Minibinder variants against a Streptomyces LuxR-family regulatory protein

The target was a LuxR-family regulatory protein from Streptomyces.

Target sequence: MRLVAEGDSLLFPAAVRRLAAGRGNESARRVLERAALTGREREVLRLMAGGLSNAEIAGRLVLGGETVKSHVSSVLAKLGARDRTQAVITAYESGFITPG

Starting binder sequence: SLKNLTPKQRRRYRNAQTTLEGMRERYLALATSKEARRLITEAYEKAKAELRRRLERNPNAENFPATAVSLYRSFVLELINQ

Co-folded model of the target and the binder:
């Protein structure tokens, strides 16, 4: 086994190409699948990934601000995301959201 | 100019920059060579520059985080194919 050549060559171009092509990776797919987000939580994650603030999400979904805050907190906890940015990146990596 | 952005526009731009940074961090964590790190960094700088240009042309555009992801992806593919 040629550790240096295989590790550098196979992992980097393929992984980067998959993310660049908008395809998710299997680990992120499993995270999203195991999170078992509700339909409303999936809507919230989609709008988070679109860059909307909690206030904008509340207006879009016709929800109270406290309710959106609860949904955002639940999405973060279920995805194991330390913050909103990581949740958004997980959404793109899993293929839940397609860029563009 | 970036100085004339509304608070809402500035927040969306900042969120997109943070998204690019997060993507770069994940790619760098996978990179094990100077070549890979150089490619990741070059694509990052190109995406950041183009994101700024798009904001200057249309500061009311929405979906800047998705635009940031798309730009980074496109520049990575461009560099891989060169």
């Amino acid at each position: 086994m040629r550790l240096v050549a295989e590790g550098d060559s196979l992992l980097f171009p393929a992984a980067v190409r998959r993310l660049a092509a908008g395809r998710g990776n299997e680990s992120a797919r499993r995270v999203l699948e195991r999170a078992a987000l509700t339909g409303r939580e999936r809507e919230v994650l989609r709008l988070m990934a679109g860059g909307l603030s909690n206030a904008e999400i509340a207006g879009r979904l016709v929800l109270g601000g406290e309710t959106v805050k609860s949904h955002v907190s639940s999405v973060l906890a279920k995805l194991g995301a330390r913050d909103r940015t990581q949740a958004v990146i997980t959404a793109y990596e899993s293929g839940f959201i397609t860029p563009g | 100019s970036l100085k004339n952005l509304t608070p809402k526009q500035r927040r969306r731009y900042r969120n997109a920059q943070t998204t690019l940074e997060g993507m770069r961090e994940r790619y760098l964590a996978l990179a094990t060579s100077k070549e890979a790190r150089r490619l990741i960094t070059e694509a990052y700088e190109k995406a950041k520059a183009e994101l700024r240009r798009r904001l200057e042309r249309n500061p009311n555009a929405e979906n800047f985080p998705a635009t940031a992801v798309s730009l980074y992806r496109s520049f990575v593919l461009e560099l891989i194919n060169q």

All structures and changes in binding were predicted, and none was measured.

Design 1, R12M: probably a neutral change in predicted binding compared with the starting binder, which was the first template (the best design so far). Arg12, in binder helix 1, had formed a salt bridge with target Glu56. Methionine lay against target Gly51 instead, and binder Lys8 also lost its bridge to Glu56. These charge pairs may have been worth little, or the new packing may have made up for them. The template stayed as it was.

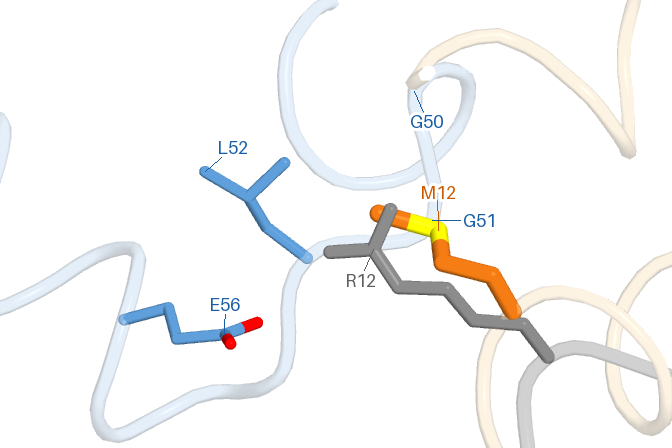
R12M near target Gly51 and Glu56, with the old side chain in gray, the new one in orange and target residues in blue. Dashes in these pictures mark polar contacts in a single prediction; some don't hold up in repeat predictions, and the text doesn't count them.

With T32S in design 2, the modeled complex seemed just as tightly bound. Thr32 sat in a binder loop with no consistent target contact, and serine only grazed target Asp8. The edit kept the hydroxyl and removed a methyl group that apparently did little at the interface. It was not kept.

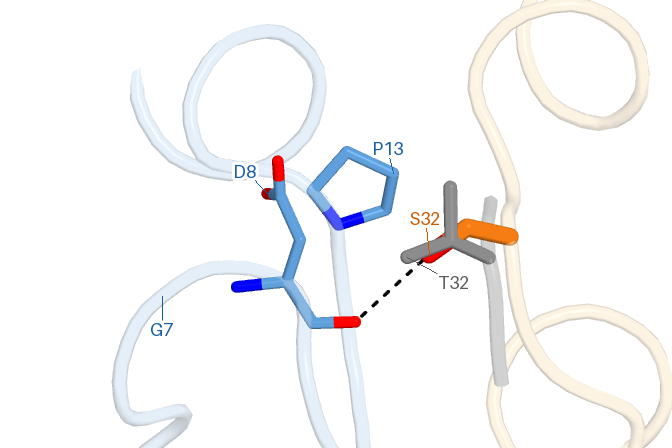
T32S with target Gly7, Asp8 and Pro13.

Modeling suggested that with T19S, design 3 lost affinity for the target. Thr19, in binder helix 1, had only brushed target Thr85 and Ile89, yet the serine variant could not be placed reliably on the target. Such light contacts did not explain the loss, although the threonine methyl may have supported local packing.

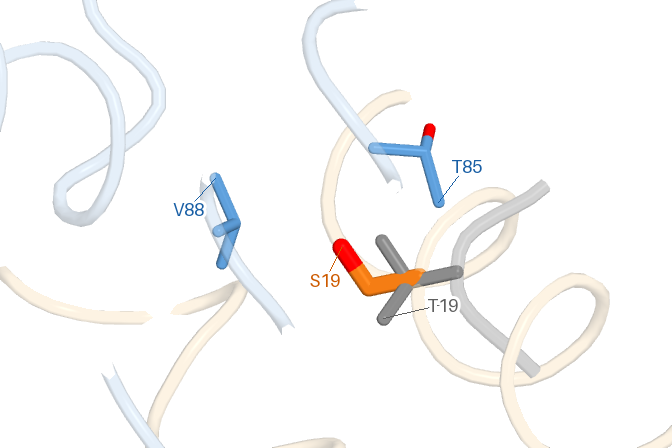
T19S with target Thr85 and Val88.

In design 4, the S33H edit did not alter the binder's predicted affinity. Ser33, in a binder loop, had been at the edge of contact with target Asp8, while the larger histidine rested on target Leu11. Reaching that target loop with a ring brought no evident benefit, and the template kept serine.

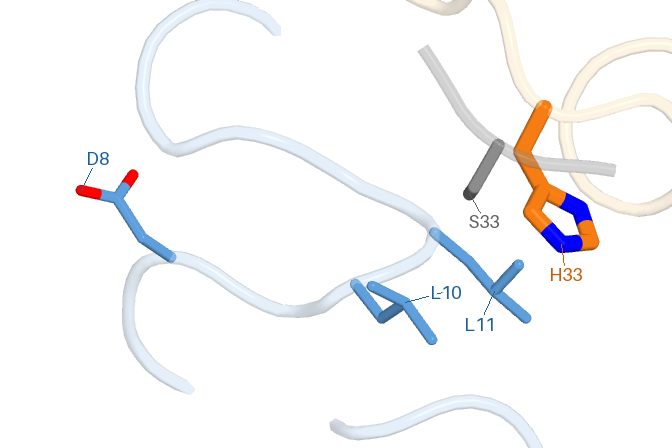
S33H beside target Asp8, Leu10 and Leu11.

Design 5, P65F: predicted to bind about as well as the template. Pro65, in binder helix 3, had lain against target Gly50 and Gly51. Phenylalanine kept the Gly51 contact and reached target Ala49, Val88 and Tyr92, while binder Arg12 lost its salt bridge to target Glu56. The added hydrophobic packing may have been offset by the cost of fitting in a large ring. The edit was not carried forward.

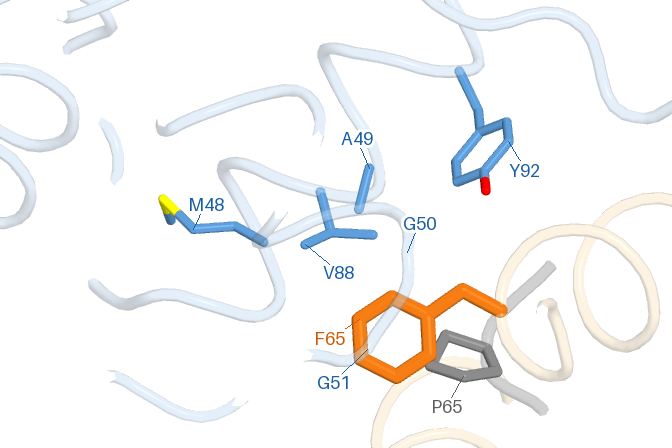
P65F among target Ala49, Gly50, Gly51, Val88 and Tyr92.

With T18R in design 6, the predicted complex seemed more tightly bound. Thr18, in binder helix 1, had packed against target Thr85, which arginine hardly reached. Elsewhere, binder Val76 gained contact with target Phe12. Arginine made no salt bridge or hydrogen bond to the target, so its own contacts did not explain the gain. One possibility was that replacing a beta-branched threonine with a residue better suited to a helix steadied the binder. This design became the template.

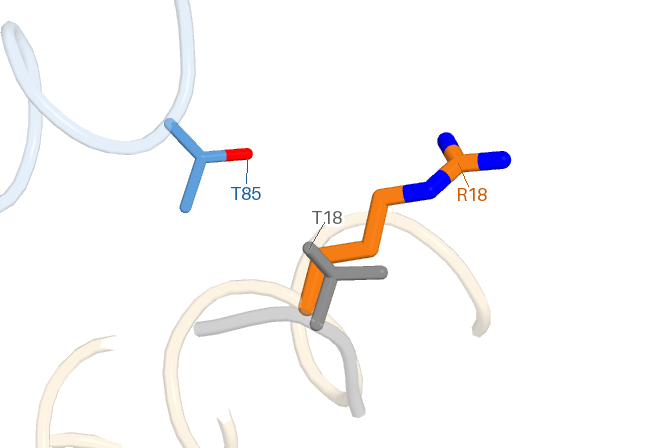
T18R beside target Thr85.

Modeling of design 7 suggested that L30F cost the binder affinity. Leu30, in binder helix 1, had rested on target Val16, whereas phenylalanine found no lasting partner. Contacts shifted elsewhere: binder Thr32, Leu77 and Ile80 picked up target Asp8, Arg17 and Val16, respectively, but binder Leu39 and Val76 left target Phe12, and Leu77 left target Ala21. The ring probably fitted this space poorly and disturbed the packing around it.

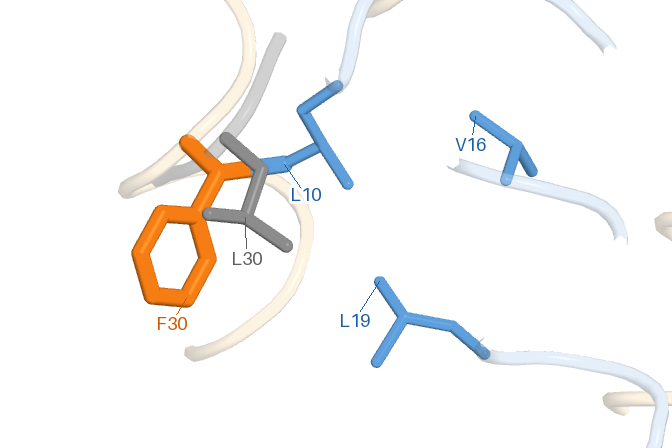
L30F with target Leu10, Val16 and Leu19.

In design 8, the R73Y edit decreased the binder's predicted affinity. Arg73, in binder helix 3, had hydrogen-bonded to the backbone of target Leu19 and lain along target Ala20 and Gly22. The tyrosine variant had no dependable binding arrangement, so its contacts could not be read. A rigid aromatic side chain presumably could not reproduce arginine's reach and hydrogen-bond geometry.

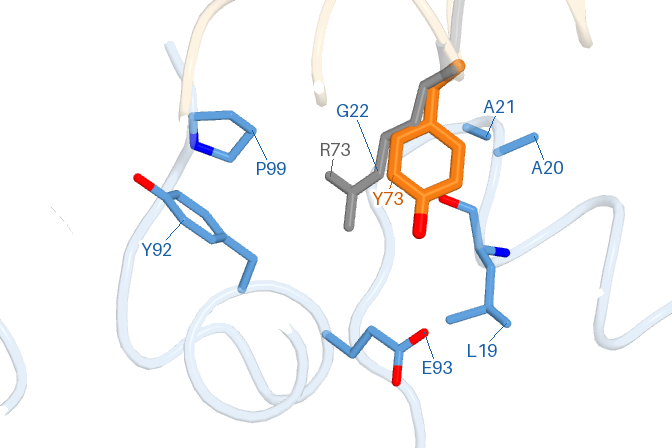
R73Y overlaid on the template's pose, with target Leu19, Ala20, Gly22 and Tyr92.

Design 9, R26D: predicted to be a worse binder. Arg26, in binder helix 1, had hydrogen-bonded to target Gln86 (backbone and side chain) and Thr90, packed against target Ile89 and Glu93, and formed a salt bridge with Glu93. Aspartate merely skimmed target Leu19, Gln86 and Ile89. It was probably too short for that network, and its charge was ill suited to Glu93. New contacts elsewhere, including a salt bridge from binder Glu62 to target Arg60, did not compensate.

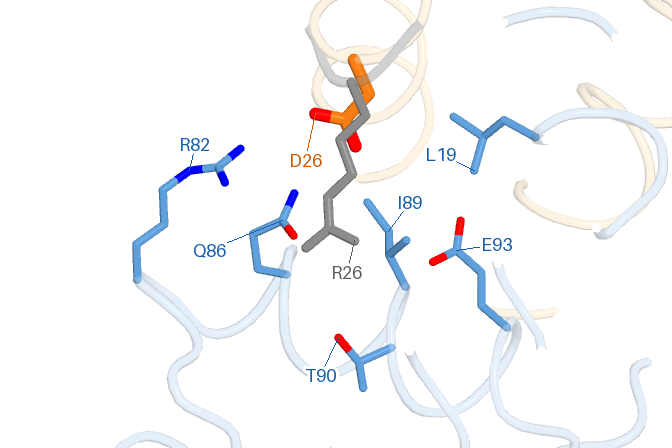
R26D with target Gln86, Ile89, Thr90 and Glu93.

With R73H in design 10, the modeled complex seemed more loosely bound. As with tyrosine, no trustworthy placement of the binder emerged. Histidine can donate a hydrogen bond, but it is much shorter than arginine and mostly uncharged, so it probably could not replace the link from binder Arg73 to the backbone of target Leu19. The template still carried only T18R.

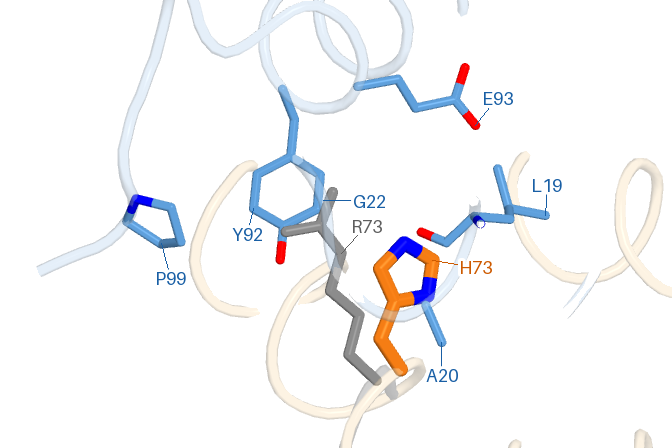
R73H near target Leu19, Ala20, Gly22 and Tyr92.

Modeling suggested that with V76L, design 11 gained a great deal of affinity. Val76, in binder helix 3, had packed against target Phe12 and Ala20, while leucine made only glancing contact with target Val16. Binder Ile80 settled onto target Pro13 and Val16, but binder Arg26, Leu30 and Leu39 lost packing with target Glu93, Val16 and Phe12, respectively. This exchange did not readily explain so large a gain. Leucine favors helices more than valine does, and it may have helped helix 3 sit better on the target. The template became T18R+V76L.

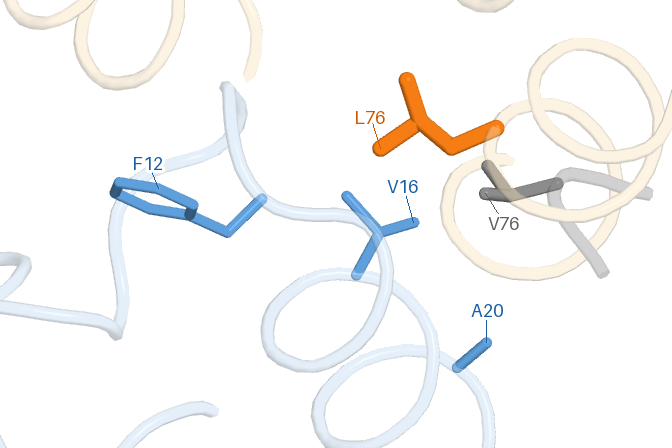
V76L with target Phe12, Val16 and Ala20.

In design 12, the R18A edit left the binder's predicted affinity essentially unchanged. Arginine and alanine both made only marginal contact with target Thr85. This supported the idea that the earlier gain at binder position 18 came from replacing threonine with a good helix former, with no need for length or charge. Arg18 stayed in the template.

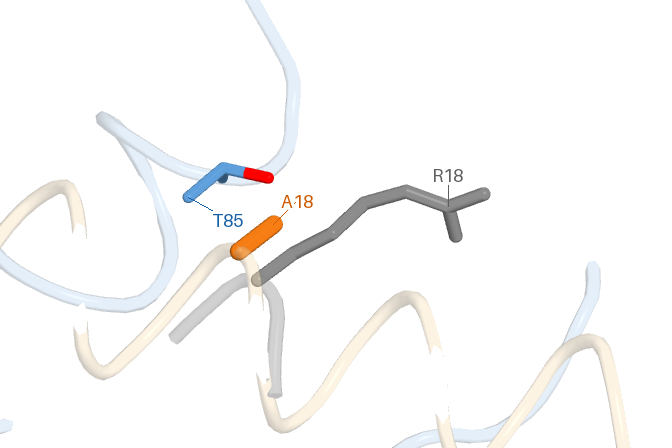
R18A beside target Thr85.

Design 13, A66I: predicted to be a far worse binder. Ala66, in binder helix 3, had fitted against target Tyr92 and Pro99. Isoleucine touched target Ala49, Tyr92 and Ile97, and binder Tyr27 gained target Val16. However, binder Arg26 lost its hydrogen bonds to the target's Gln86 backbone and Thr90, and binder Arg73 lost its bond to the backbone of target Tyr92. The extra bulk probably wedged the binder out of position at a spot where the two proteins came close.

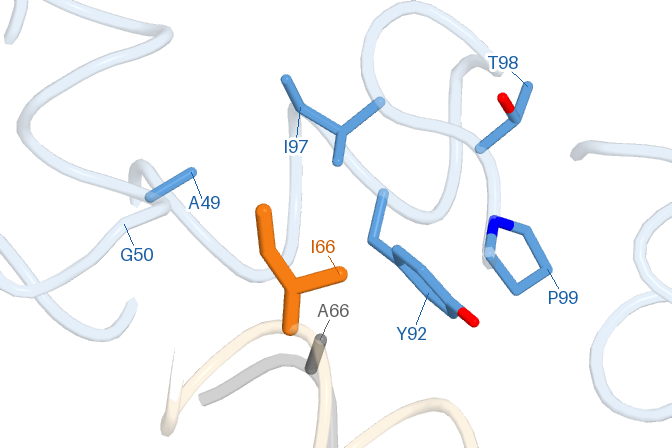
A66I among target Ala49, Tyr92, Ile97 and Pro99.

With L77F in design 14, the computed complex seemed less tightly bound. Leu77, in binder helix 3, had lain against target Arg17 and Ala20, and phenylalanine moved over to target Ala20 and Ala21. Binder Ala36 gained target Phe12, while binder Ile80 came away from target Pro13. A flexible aliphatic side chain may have followed this target helix better than a flat ring did.

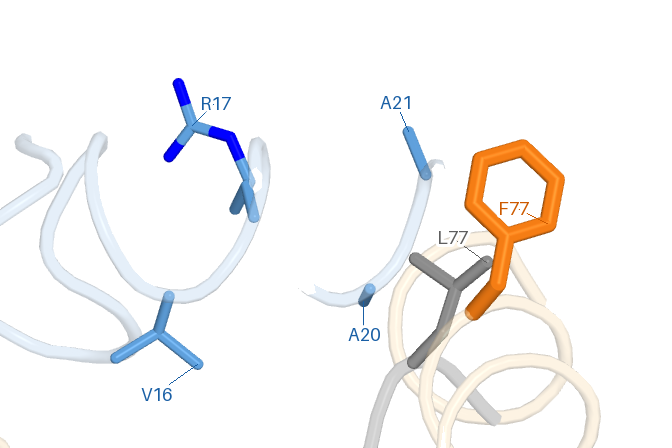
L77F with target Arg17, Ala20 and Ala21.

Modeling of design 15 suggested that the binder lost affinity with E25R. Glu25, in binder helix 1, had formed a salt bridge with target Arg82. The edit put a positive charge close to that same arginine, so the likely cause was an attraction turned into a repulsion.

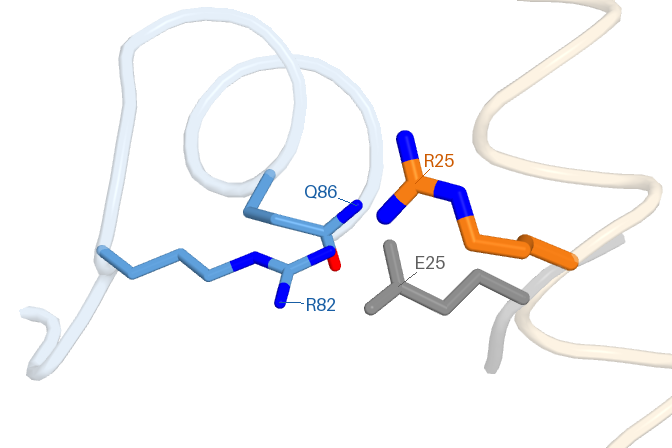
E25R near target Arg82 and Gln86.

In design 16, the L76P edit sharply decreased the binder's predicted affinity. Binder Leu76 had only lightly touched target Val16, but the proline variant could not be positioned on the target with any certainty. Proline lacks the backbone amide hydrogen that a helix relies on, so it probably distorted helix 3, which also carried binder Arg73, Leu77 and Ile80.

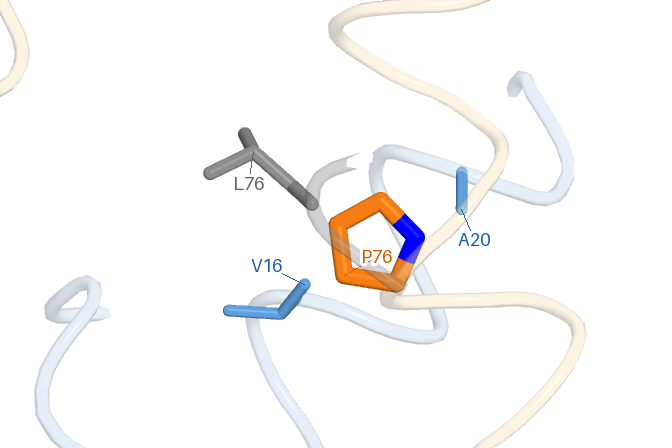
L76P overlaid on the template's pose, with target Val16 and Ala20.

Design 17, R26I: expected to bind far more weakly. Isoleucine still packed against target Ile89 and also met target Glu93, but it could form neither the hydrogen bonds of binder Arg26 to target Gln86 and Thr90 nor the salt bridge to Glu93. Among other shifts, binder Ile80 left target Pro13 and Val16. Together with R26D, this suggested that the site needed a long, positively charged hydrogen-bond donor and that packing alone was not enough.

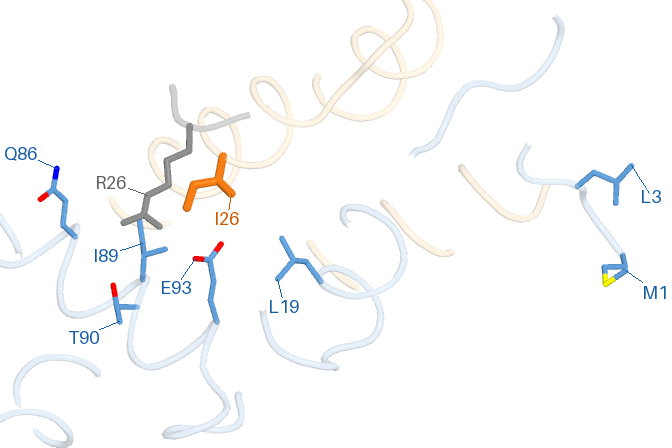
R26I with target Gln86, Ile89, Thr90 and Glu93.

With R73H in design 18, this time on the template containing Leu76, the modeled complex seemed far more loosely bound. Histidine kept the packing against target Leu19 and Ala20 but lost arginine's hydrogen bonds to the backbones of target Leu19 and Tyr92. Binder Ala66 also lost contact with target Pro99. Because the local packing survived, the backbone bonds were probably the main contribution of binder Arg73.

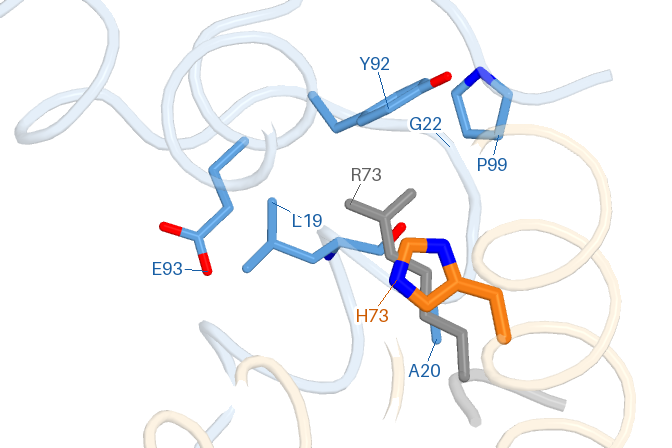
R73H with target Leu19, Ala20, Tyr92 and Pro99.

Modeling suggested that with P65I, design 19 gained affinity for the target. Binder position 65 traded proline's contacts with target Gly50 and Gly51 for hydrophobic packing against target Val88 and Tyr92. Binder Tyr27 and Leu30 gained target Val16, and binder Ser33 hydrogen-bonded to the backbone of target Leu11, although binder Ala66, Arg73 and Ile80 each gave up some packing. Phenylalanine had also reached Val88 and Tyr92 without benefit, so the more compact isoleucine may have fitted better, though the two were tried on different templates. The edit was kept.

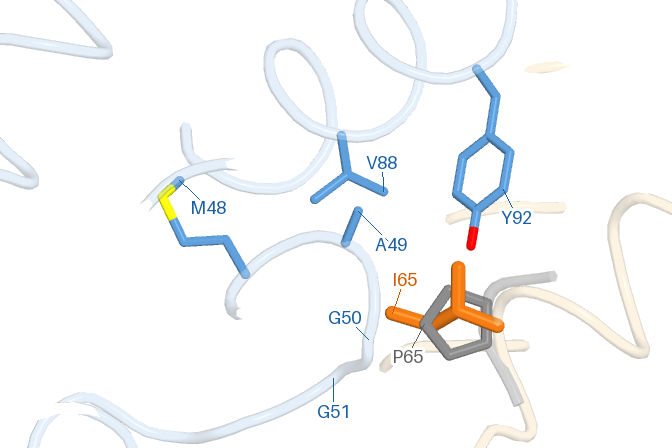
P65I among target Gly50, Gly51, Val88 and Tyr92.

The best design overall was design 19, T18R+P65I+V76L. It was predicted to bind far better than the starting binder, and its interface was modeled with confidence.

Final binder sequence: SLKNLTPKQRRRYRNAQRTLEGMRERYLALATSKEARRLITEAYEKAKAELRRRLERNPNAENFIATAVSLYRSFLLELINQ

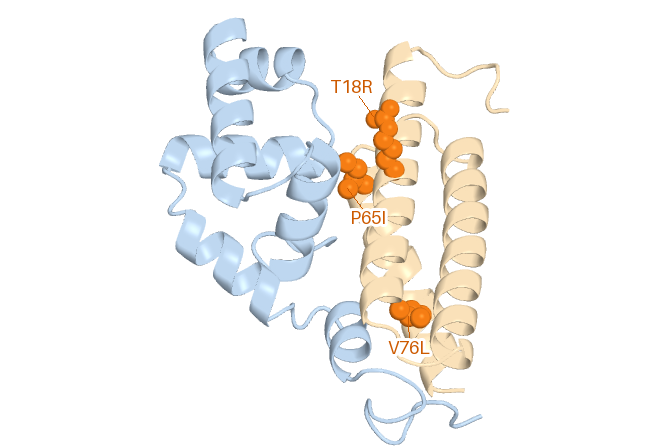
The whole final complex, with the target in pale blue, the binder in pale orange and the side chains of T18R+P65I+V76L as orange spheres.

Overall, the predictions favored arginine at binder positions 26 and 73. Arg26 tied together target Gln86, Thr90 and Glu93, while Arg73 reached the target backbone at Leu19 and Tyr92, and every replacement tried at either position lowered predicted affinity. They also favored an acidic side chain at binder position 25, opposite target Arg82. Binder Lys8, Arg11 and Arg12 paired with target Glu56, although Arg12 could be exchanged for methionine without evident cost.

On the target's hydrophobic surfaces, the predictions favored medium-sized aliphatic side chains. In the final model, binder Ile65 lay on target Val88 and Tyr92, Leu30 on target Val16, Leu76 on target Phe12 and Ala20, and Leu77 on target Ala20 and Ala21. Binder Ala36, Leu39, Ile40 and Ile80 also gathered around target Phe12. Binder position 66 fared better as a small alanine, and position 19 as threonine than as serine. Position 18 accepted either arginine or alanine, both good helix formers, and loop positions 32 and 33 tolerated the edits tried.

The predictions argued against aromatic rings at binder positions 30 and 77, added bulk at 66, a positive charge at 25, proline within helix 3 at 76, and any side chain at 26 or 73 that gave up arginine's hydrogen bonds.